# Shaping a minibinder for a YbaK-domain protein

The target is the YbaK/aminoacyl-tRNA synthetase-associated domain-containing protein from Halobacteriovorax.

Target sequence: MAYVDSKKVNYSHILHPAAYTAEDVAHSIHCPKHQLAKVIAIHADDRDLLAILPACDKLDMKSLKRELGSREVTLFSETELKTAFNDCEIGTTPVFGHLYGMDVIASTNLLEDAEIYFNAGTHTDAMKCTLEEFINIEHPVFAQISTLHKDNFVCRDLDY

Starting binder: GKVSPEVVKNMKAFQRLSEIFAKYAKEPFILIMPDKDDPDYHLRIIFYWKGGKPIAEVYKEKLN

The predicted pose of the binder on its target:
Amino acid sequence: MAYVDSKKVNYSHILHPAAYTAEDVAHSIHCPKHQLAKVIAIHADDRDLLAILPACDKLDMKSLKRELGSREVTLFSETELKTAFNDCEIGTTPVFGHLYGMDVIASTNLLEDAEIYFNAGTHTDAMKCTLEEFINIEHPVFAQISTLHKDNFVCRDLDY
Amino acid sequence: GKVSPEVVKNMKAFQRLSEIFAKYAKEPFILIMPDKDDPDYHLRIIFYWKGGKPIAEVYKEKLN
């Protein structure tokens, strides 16, 4: 289960049936898809970071490299994910990089919402918190690192 | 005088983060955005407190 630091954070834990795609998670927890965040672990030169973006977006690797000022940016492998996030099922890393000694770069597309939802370590657990609480916990770098995925254009409308 | 959708989005991000910083933030955080007028540069905006005042300090940095 994800650990939240000692700051008092207003969050809600949401238990749901097992879901393995962002679309299924959003449906199961009744959240708009654009408010569900996904977490992508990356190697940026000598540093490891979490990139946080709406689940309906895709990470723009060219923009990410540019905005970080990095020579090389690559994704964690599945083996690296299992090692670094051994308290989590694959694909369920929460948005709190400080739990893993990692800084966070967050998409400015997250700023369009008052709350963010995210997976909380398993395929049956989610959490939500306000954008302000996320910022107060993680002190992220915000940058334009993601764009709406073409196949997720309807993501901005709630699909029920 | 049409402002592009990307400029509007960047202005909204700056306004939103300025508001969050002044109201809620205890520690500095950073916004990075493209410089519309100089495509070889980006703007790094650091939000922090100085003398009890919220400051948004802008640095223009050349892209690699």

Every structure here is a computed model, and every binding outcome is a prediction drawn from those models rather than a measurement.

## The binder's strands and the loop after its helix

Binder Tyr48, on the second strand, makes no lasting contact with the target. Does binding survive tyrosine 48 to lysine intact?

Result: Yes, and it is predicted to improve, so this mutant becomes the working design. Lys48 has no lasting contact either, but binder Ile30 gains a backbone hydrogen bond with target Pro140, suggesting an indirect effect.

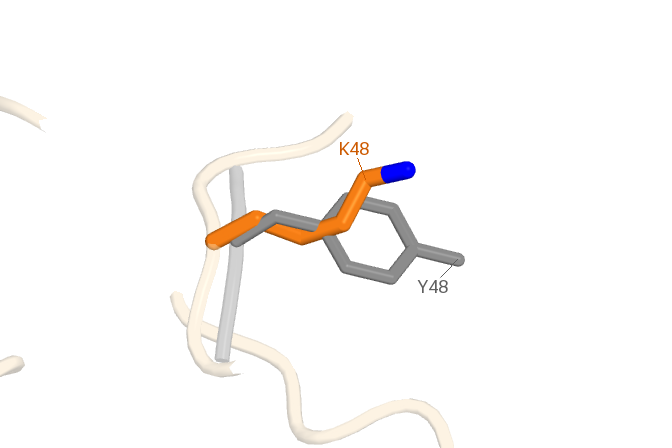
Tyrosine 48 to lysine, with the old side chain gray and the new one orange; target residues, blue in close-ups, are too distant to appear. Each close-up shows one of several predicted models, with close polar atoms joined by dashes; the text counts only contacts that most of the models share.

On the first strand, binder Ile32 rests against target Glu67 and Val141 and pairs backbones with Phe142. Is isoleucine 32 to arginine a help, a hindrance, or neither?

Result: A hindrance to predicted binding. Arginine keeps those contacts and adds a salt bridge and hydrogen bond to target Glu67. The cost of confining a flexible, charged side chain may outweigh both.

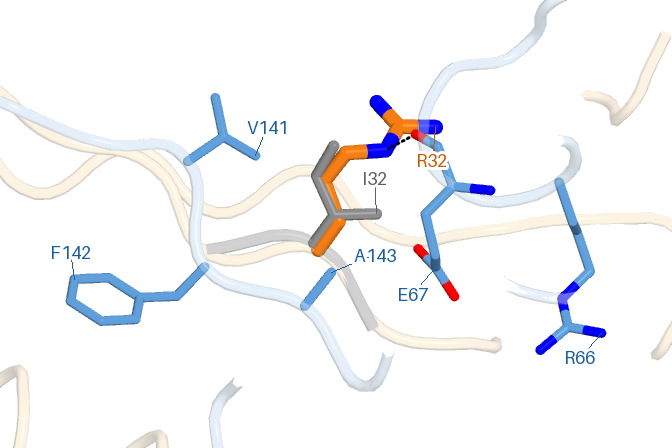
Isoleucine 32 to arginine, beside target Glu67, Val141 and Phe142.

Binder Pro28, in the loop, only grazes target His139. Would you regret ordering proline 28 to histidine?

Result: Probably; modelled binding gets worse. The mutant cannot be placed reliably, so contacts offer no explanation, though proline's rigidity may help shape the loop.

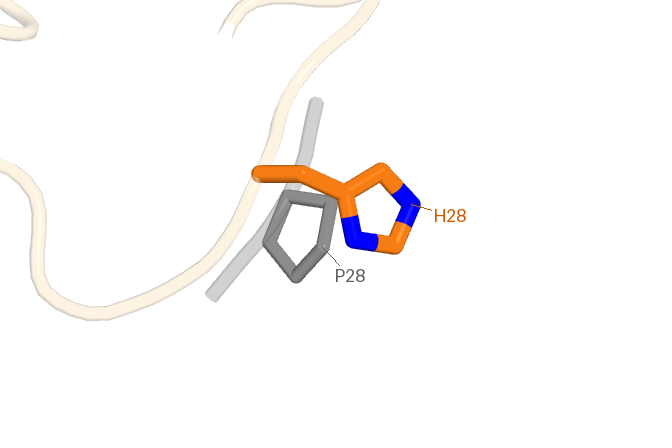
Proline 28 to histidine, with no target residue near enough to show.

In the same loop, binder Ala25 just reaches target Asn136. Does alanine 25 to isoleucine compromise binding?

Result: No, it is a predicted improvement, and it is kept. Ile25 lies against target Glu132 and Ile135, while binder Phe29 gains contact with target Phe142. The larger hydrophobic side chain probably fills space that alanine leaves open.

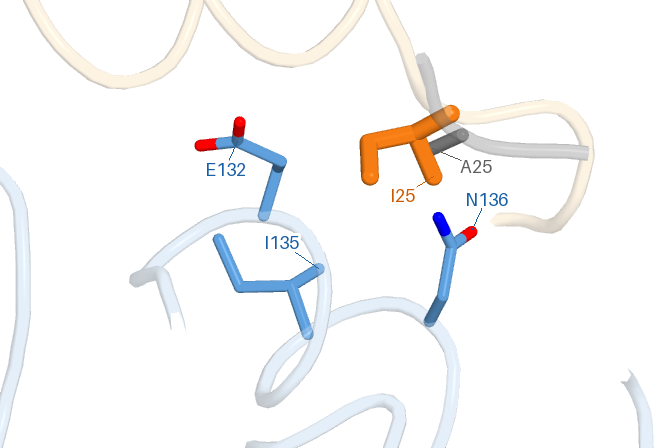
Alanine 25 to isoleucine, beside target Glu132, Ile135 and Asn136.

## The binder's helix and the patch around target Arg66

Binder Leu17, in the helix, nestles against target Leu111 and Phe142. Could you say whether leucine 17 to phenylalanine is favourable?

Result: No, it is predicted to be very unfavourable. No dependable binding position emerges; the rigid ring may not fit where leucine does.

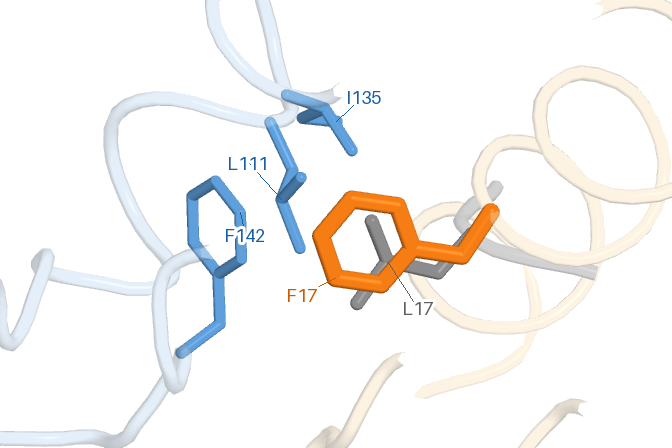
Leucine 17 to phenylalanine, near target Leu111, Ile135 and Phe142.

A turn along the helix, binder Ile20 touches target Leu131, Glu132 and Ile135. Does binding survive isoleucine 20 to threonine intact?

Result: No, predicted binding weakens sharply, and the binder's placement is uncertain. A smaller, polar side chain probably covers this largely hydrophobic patch poorly.

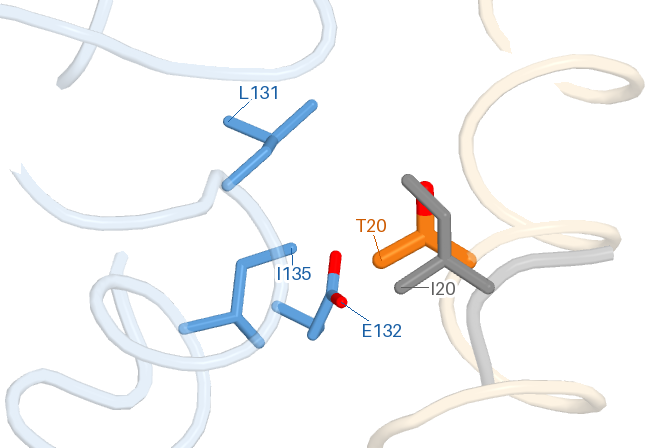
Isoleucine 20 to threonine, overlaid on the earlier design's pose beside target Leu131, Glu132 and Ile135.

Binder His42, on the second strand, now brushes target Arg66 and Glu67, while binder Leu63, in the tail, leans on that arginine. What is your verdict on histidine 42 to lysine together with leucine 63 to asparagine?

Result: A help, as modelled, and both are carried forward. Lys42 hydrogen-bonds to the backbone of target Arg66 and lies against Glu67, while binder Asn63 retains the tail's contact. Lysine's reach may matter, but neither mutation can be credited alone.

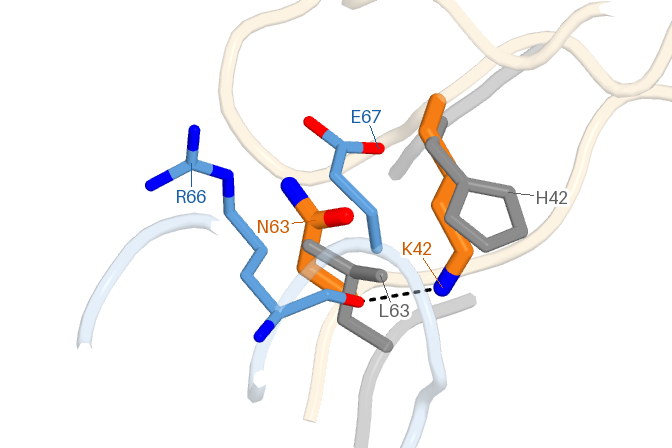
Histidine 42 to lysine and leucine 63 to asparagine, with target Arg66 and Glu67.

Return to binder Leu17, against target Leu111 and Phe142. Would you regret ordering leucine 17 to tyrosine?

Result: Probably; predicted binding gets far worse. Tyr17 hydrogen-bonds to target Thr108 and touches Leu111 but leaves Phe142. The binder shifts, and despite new contacts elsewhere, its Ile20 loses target Leu131 and Glu132. The ring seems a poor match for this space.

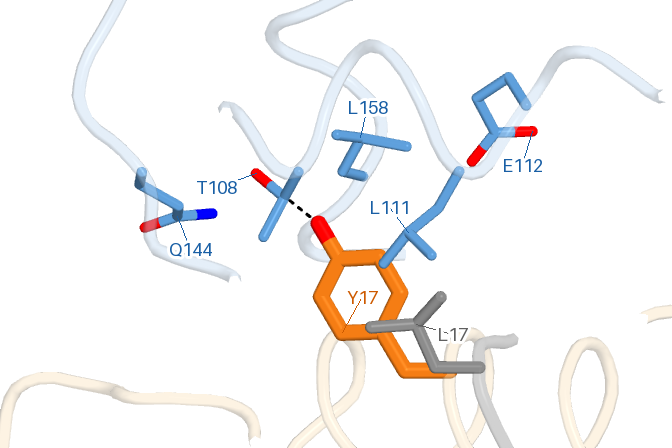
Leucine 17 to tyrosine near target Thr108, Leu111 and Glu112, with the old binder overlaid on the new pose.

Binder Tyr24, also helical, rests on target Glu132, and its backbone hydrogen-bonds to target Asn136. Does tyrosine 24 to lysine compromise binding?

Result: Yes, severely, in the prediction. Lys24 still touches Glu132 but forms no salt bridge, and the hydrogen bond disappears. A broad ring may support this corner better than an opposite charge.

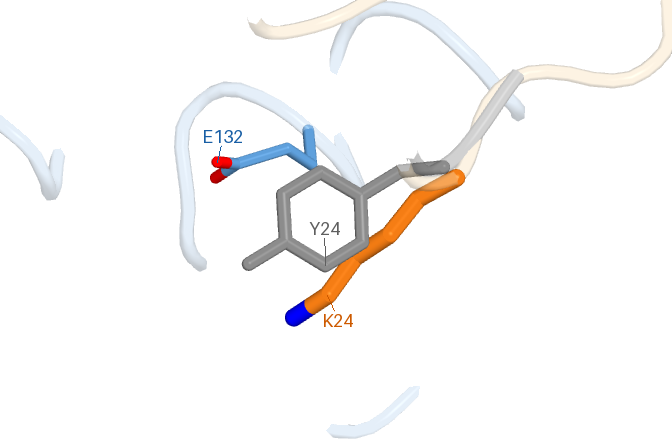
Tyrosine 24 to lysine, beside target Glu132.

From the helix, binder Arg16 hydrogen-bonds to the backbone of target Leu111 and Asp113. Is arginine 16 to valine a favourable change?

Result: Yes, it is predicted to be favourable and joins the working design. Val16 only skims Leu111. Binder Met33 and Pro34 gain contact with target Gln144, while binder Ala13 and Lys42 stop packing against target Thr108 and Glu67, respectively. These exchanges do not clearly explain the gain.

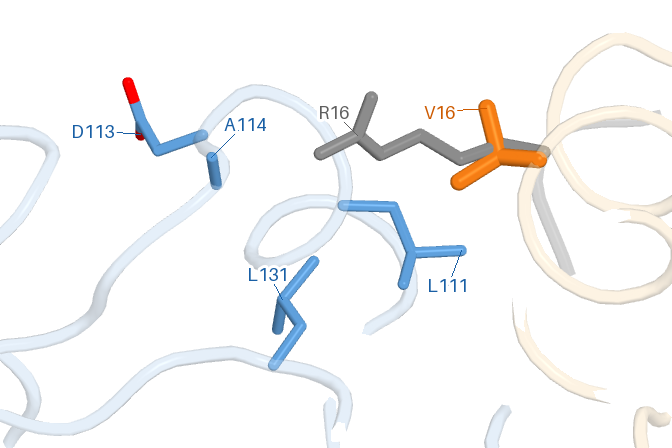
Arginine 16 to valine, near target Leu111, Asp113, Ala114 and Leu131.

## The hydrophobic centre and its polar rim

Binder Ile25 sits against target Glu132 and Ile135, and binder Leu31, on the first strand, against target Phe142. Does binding survive isoleucine 25 to threonine plus leucine 31 to phenylalanine?

Result: No, it is expected to weaken greatly. Thr25 trades its packing for a hydrogen bond to target Asn136, Phe31 touches target Thr108 and Phe142, and the contacts with target Gln144 vanish. Lost hydrophobic cover, added bulk or both could be responsible.

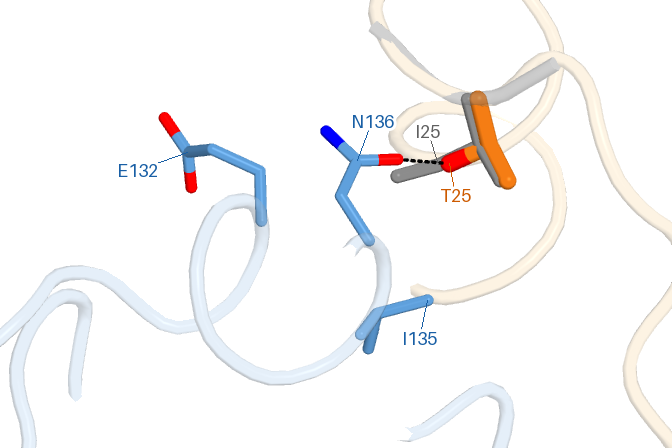
Isoleucine 25 to threonine, beside target Glu132, Ile135 and Asn136.

Binder Lys42 now hydrogen-bonds to the backbone of both target Arg66 and Glu67. Is lysine 42 to glutamate a help, a hindrance, or neither?

Result: A major hindrance in the model, with no trustworthy placement. Glutamate cannot donate hydrogen bonds to backbone carbonyls, and target Glu67 may repel it.

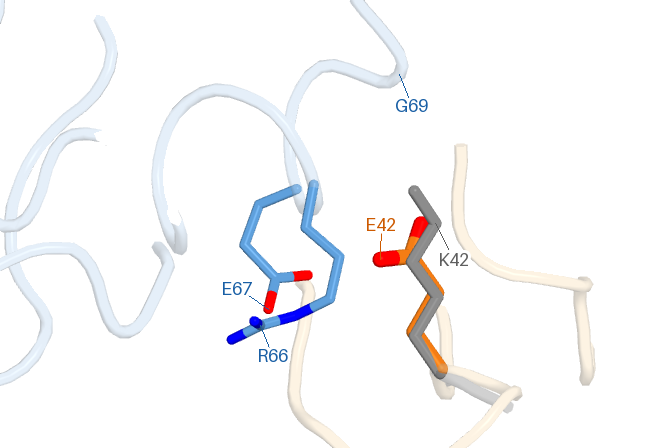
Lysine 42 to glutamate, overlaid on the earlier design's pose beside target Arg66, Glu67 and Gly69.

Binder Leu31 presses against target Phe142. Would you regret ordering leucine 31 to valine?

Result: Probably; computed binding gets much worse, and the complex's arrangement is uncertain. Valine suits strands but may be too short to reach the target's ring.

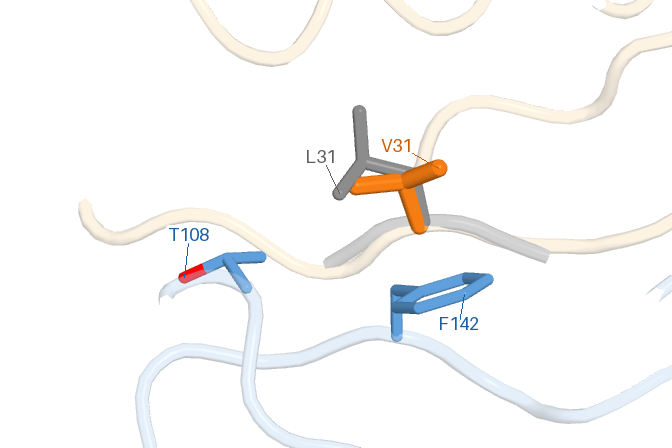
Leucine 31 to valine, near target Thr108 and Phe142.

Binder Ile25 contacts target Glu132 and Ile135, while binder Phe29, on the first strand, spans target Ile135, His139 and Phe142. Does isoleucine 25 to valine with phenylalanine 29 to isoleucine compromise binding?

Result: Yes, the predicted loss is large. Val25 makes only glancing contacts, Ile29 misses target Phe142, and binder Tyr24 loses its hydrogen bond. Both smaller side chains may leave gaps, though their effects cannot be separated.

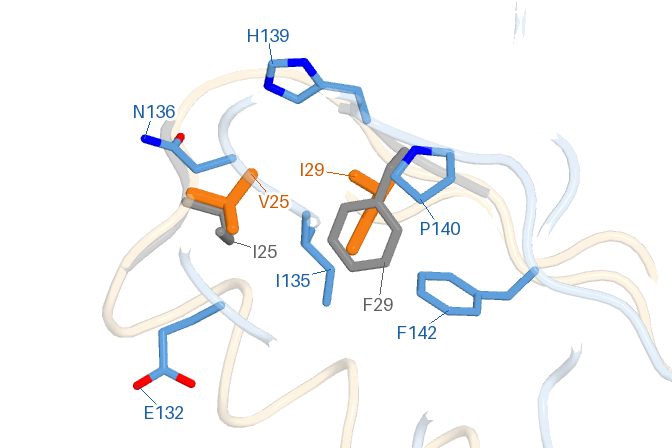
Isoleucine 25 to valine and phenylalanine 29 to isoleucine, near target Glu132, Ile135, His139 and Phe142.

Consider binder Lys42 again, bonded to the target backbone at Arg66 and Glu67. Could you say whether lysine 42 to tyrosine is favourable?

Result: No, it is predicted to be unfavourable. Tyr42 finds no stable contact, and binder Asn64 lets go of target Gly69. A stiff ring probably cannot position a hydrogen-bond donor as flexible lysine can.

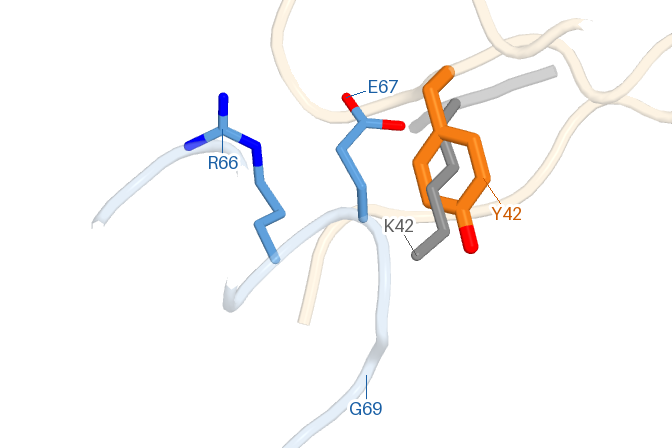
Lysine 42 to tyrosine, near target Arg66, Glu67 and Gly69.

Binder Tyr24 engages target Glu132 and Asn136, and binder Phe29 covers target Ile135, His139 and Phe142. Does binding survive tyrosine 24 to glutamate combined with phenylalanine 29 to alanine?

Result: No, modelled binding falls steeply. Glu24 has no persistent contact, Ala29 merely brushes the target, and binder Ile25 loses target Ile135. A new salt bridge from binder Lys23 to target Glu132 apparently cannot make up for removing both rings.

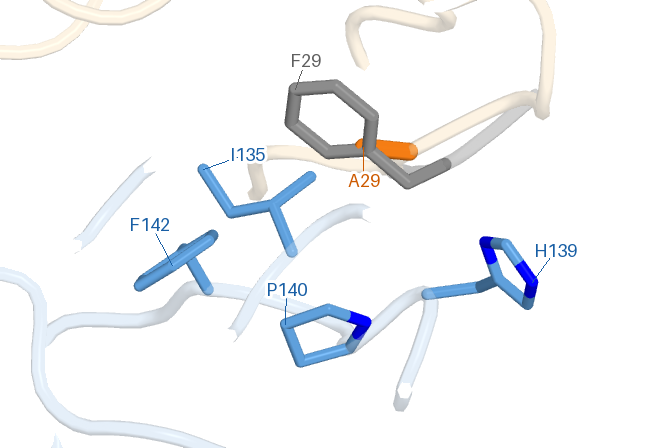
Phenylalanine 29 to alanine, near target Ile135, His139, Pro140 and Phe142.

Binder Ile25 holds the loop against target Glu132 and Ile135. What is your verdict on isoleucine 25 to lysine?

Result: A large predicted hindrance. Despite the nearby glutamate, Lys25 finds no regular partner. Binder Tyr24 loses its hydrogen bond, and binder Phe29 loses target Phe142. This spot seems to need compact packing more than charge.

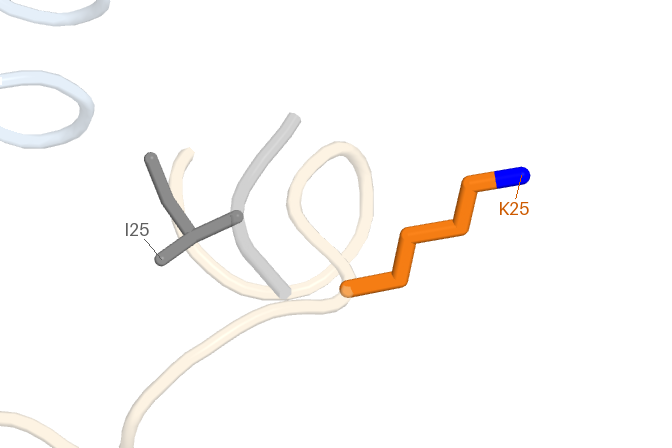
Isoleucine 25 to lysine, with the old binder overlaid on the new pose and no target residue near enough to show.

Back in the helix, binder Leu17 meets target Leu111 and Phe142. Would you regret ordering leucine 17 to isoleucine?

Result: Probably; predicted binding is far worse, with no reliable binding position. The two residues are isomers, so shape, including where the side chain branches, likely matters as well as hydrophobicity.

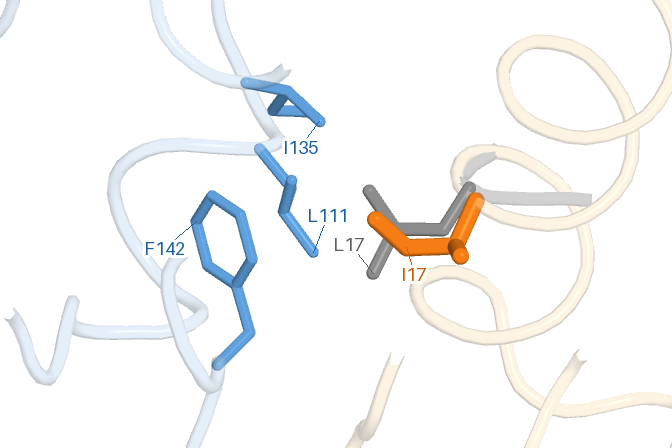
Leucine 17 to isoleucine, near target Leu111, Ile135 and Phe142.

In the loop, binder Ile25 still rests on target Glu132 and Ile135. Does isoleucine 25 to methionine compromise binding?

Result: Yes, heavily, as modelled. Met25 keeps both contacts and adds target Asn136, but binder Tyr24 loses its hydrogen bond to that residue. A long, flexible side chain may brace the loop less well than isoleucine.

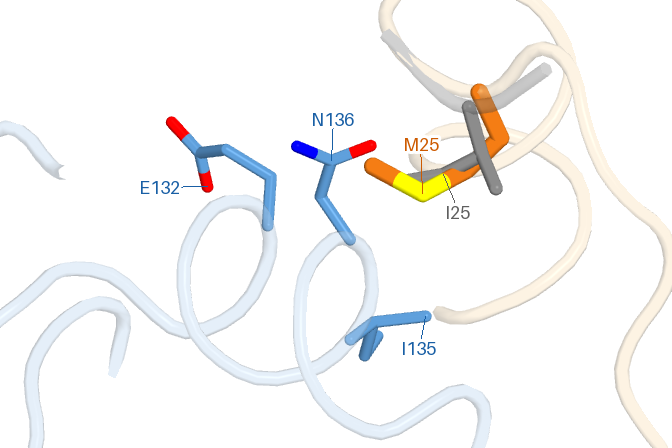
Isoleucine 25 to methionine, beside target Glu132, Ile135 and Asn136.

## The whole interface

The best design, predicted to bind far better than the start, carries arginine 16 to valine, alanine 25 to isoleucine, histidine 42 to lysine, tyrosine 48 to lysine and leucine 63 to asparagine.

Its sequence: GKVSPEVVKNMKAFQVLSEIFAKYIKEPFILIMPDKDDPDYKLRIIFKWKGGKPIAEVYKEKNN

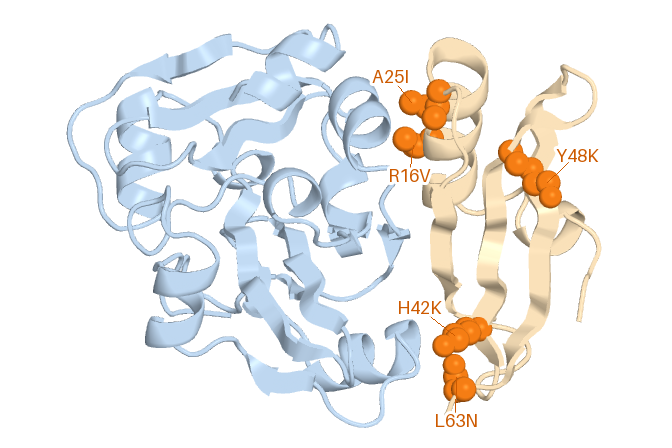
The final complex, with the target pale blue, the binder pale orange and side chains that differ from the start as orange spheres.

The predictions favor a closely fitted hydrophobic centre: binder Leu17 and Leu31 against target Phe142, binder Ile20 and Ile25 along the target helix bearing Leu131, Glu132 and Ile135, and binder Tyr24 on target Glu132. A ring at binder position 29 probably belongs here too, although it is only tested in paired mutations.

Beside that centre, binder Ile30 and Ile32 pair with the target backbone around Phe142. At the rim, the models prefer a flexible hydrogen-bond donor, lysine, at binder position 42. They also prefer valine at 16 and lysine at 48, without a clear direct contact to explain either.

The predictions argue against rings or altered branching at binder position 17, smaller side chains at 20 and 31, long flexible ones at 25, histidine at 28, and glutamate or tyrosine at 42. They also discourage replacing a packed side chain at 24, 25 or 32 with a positive charge just because a target glutamate lies nearby.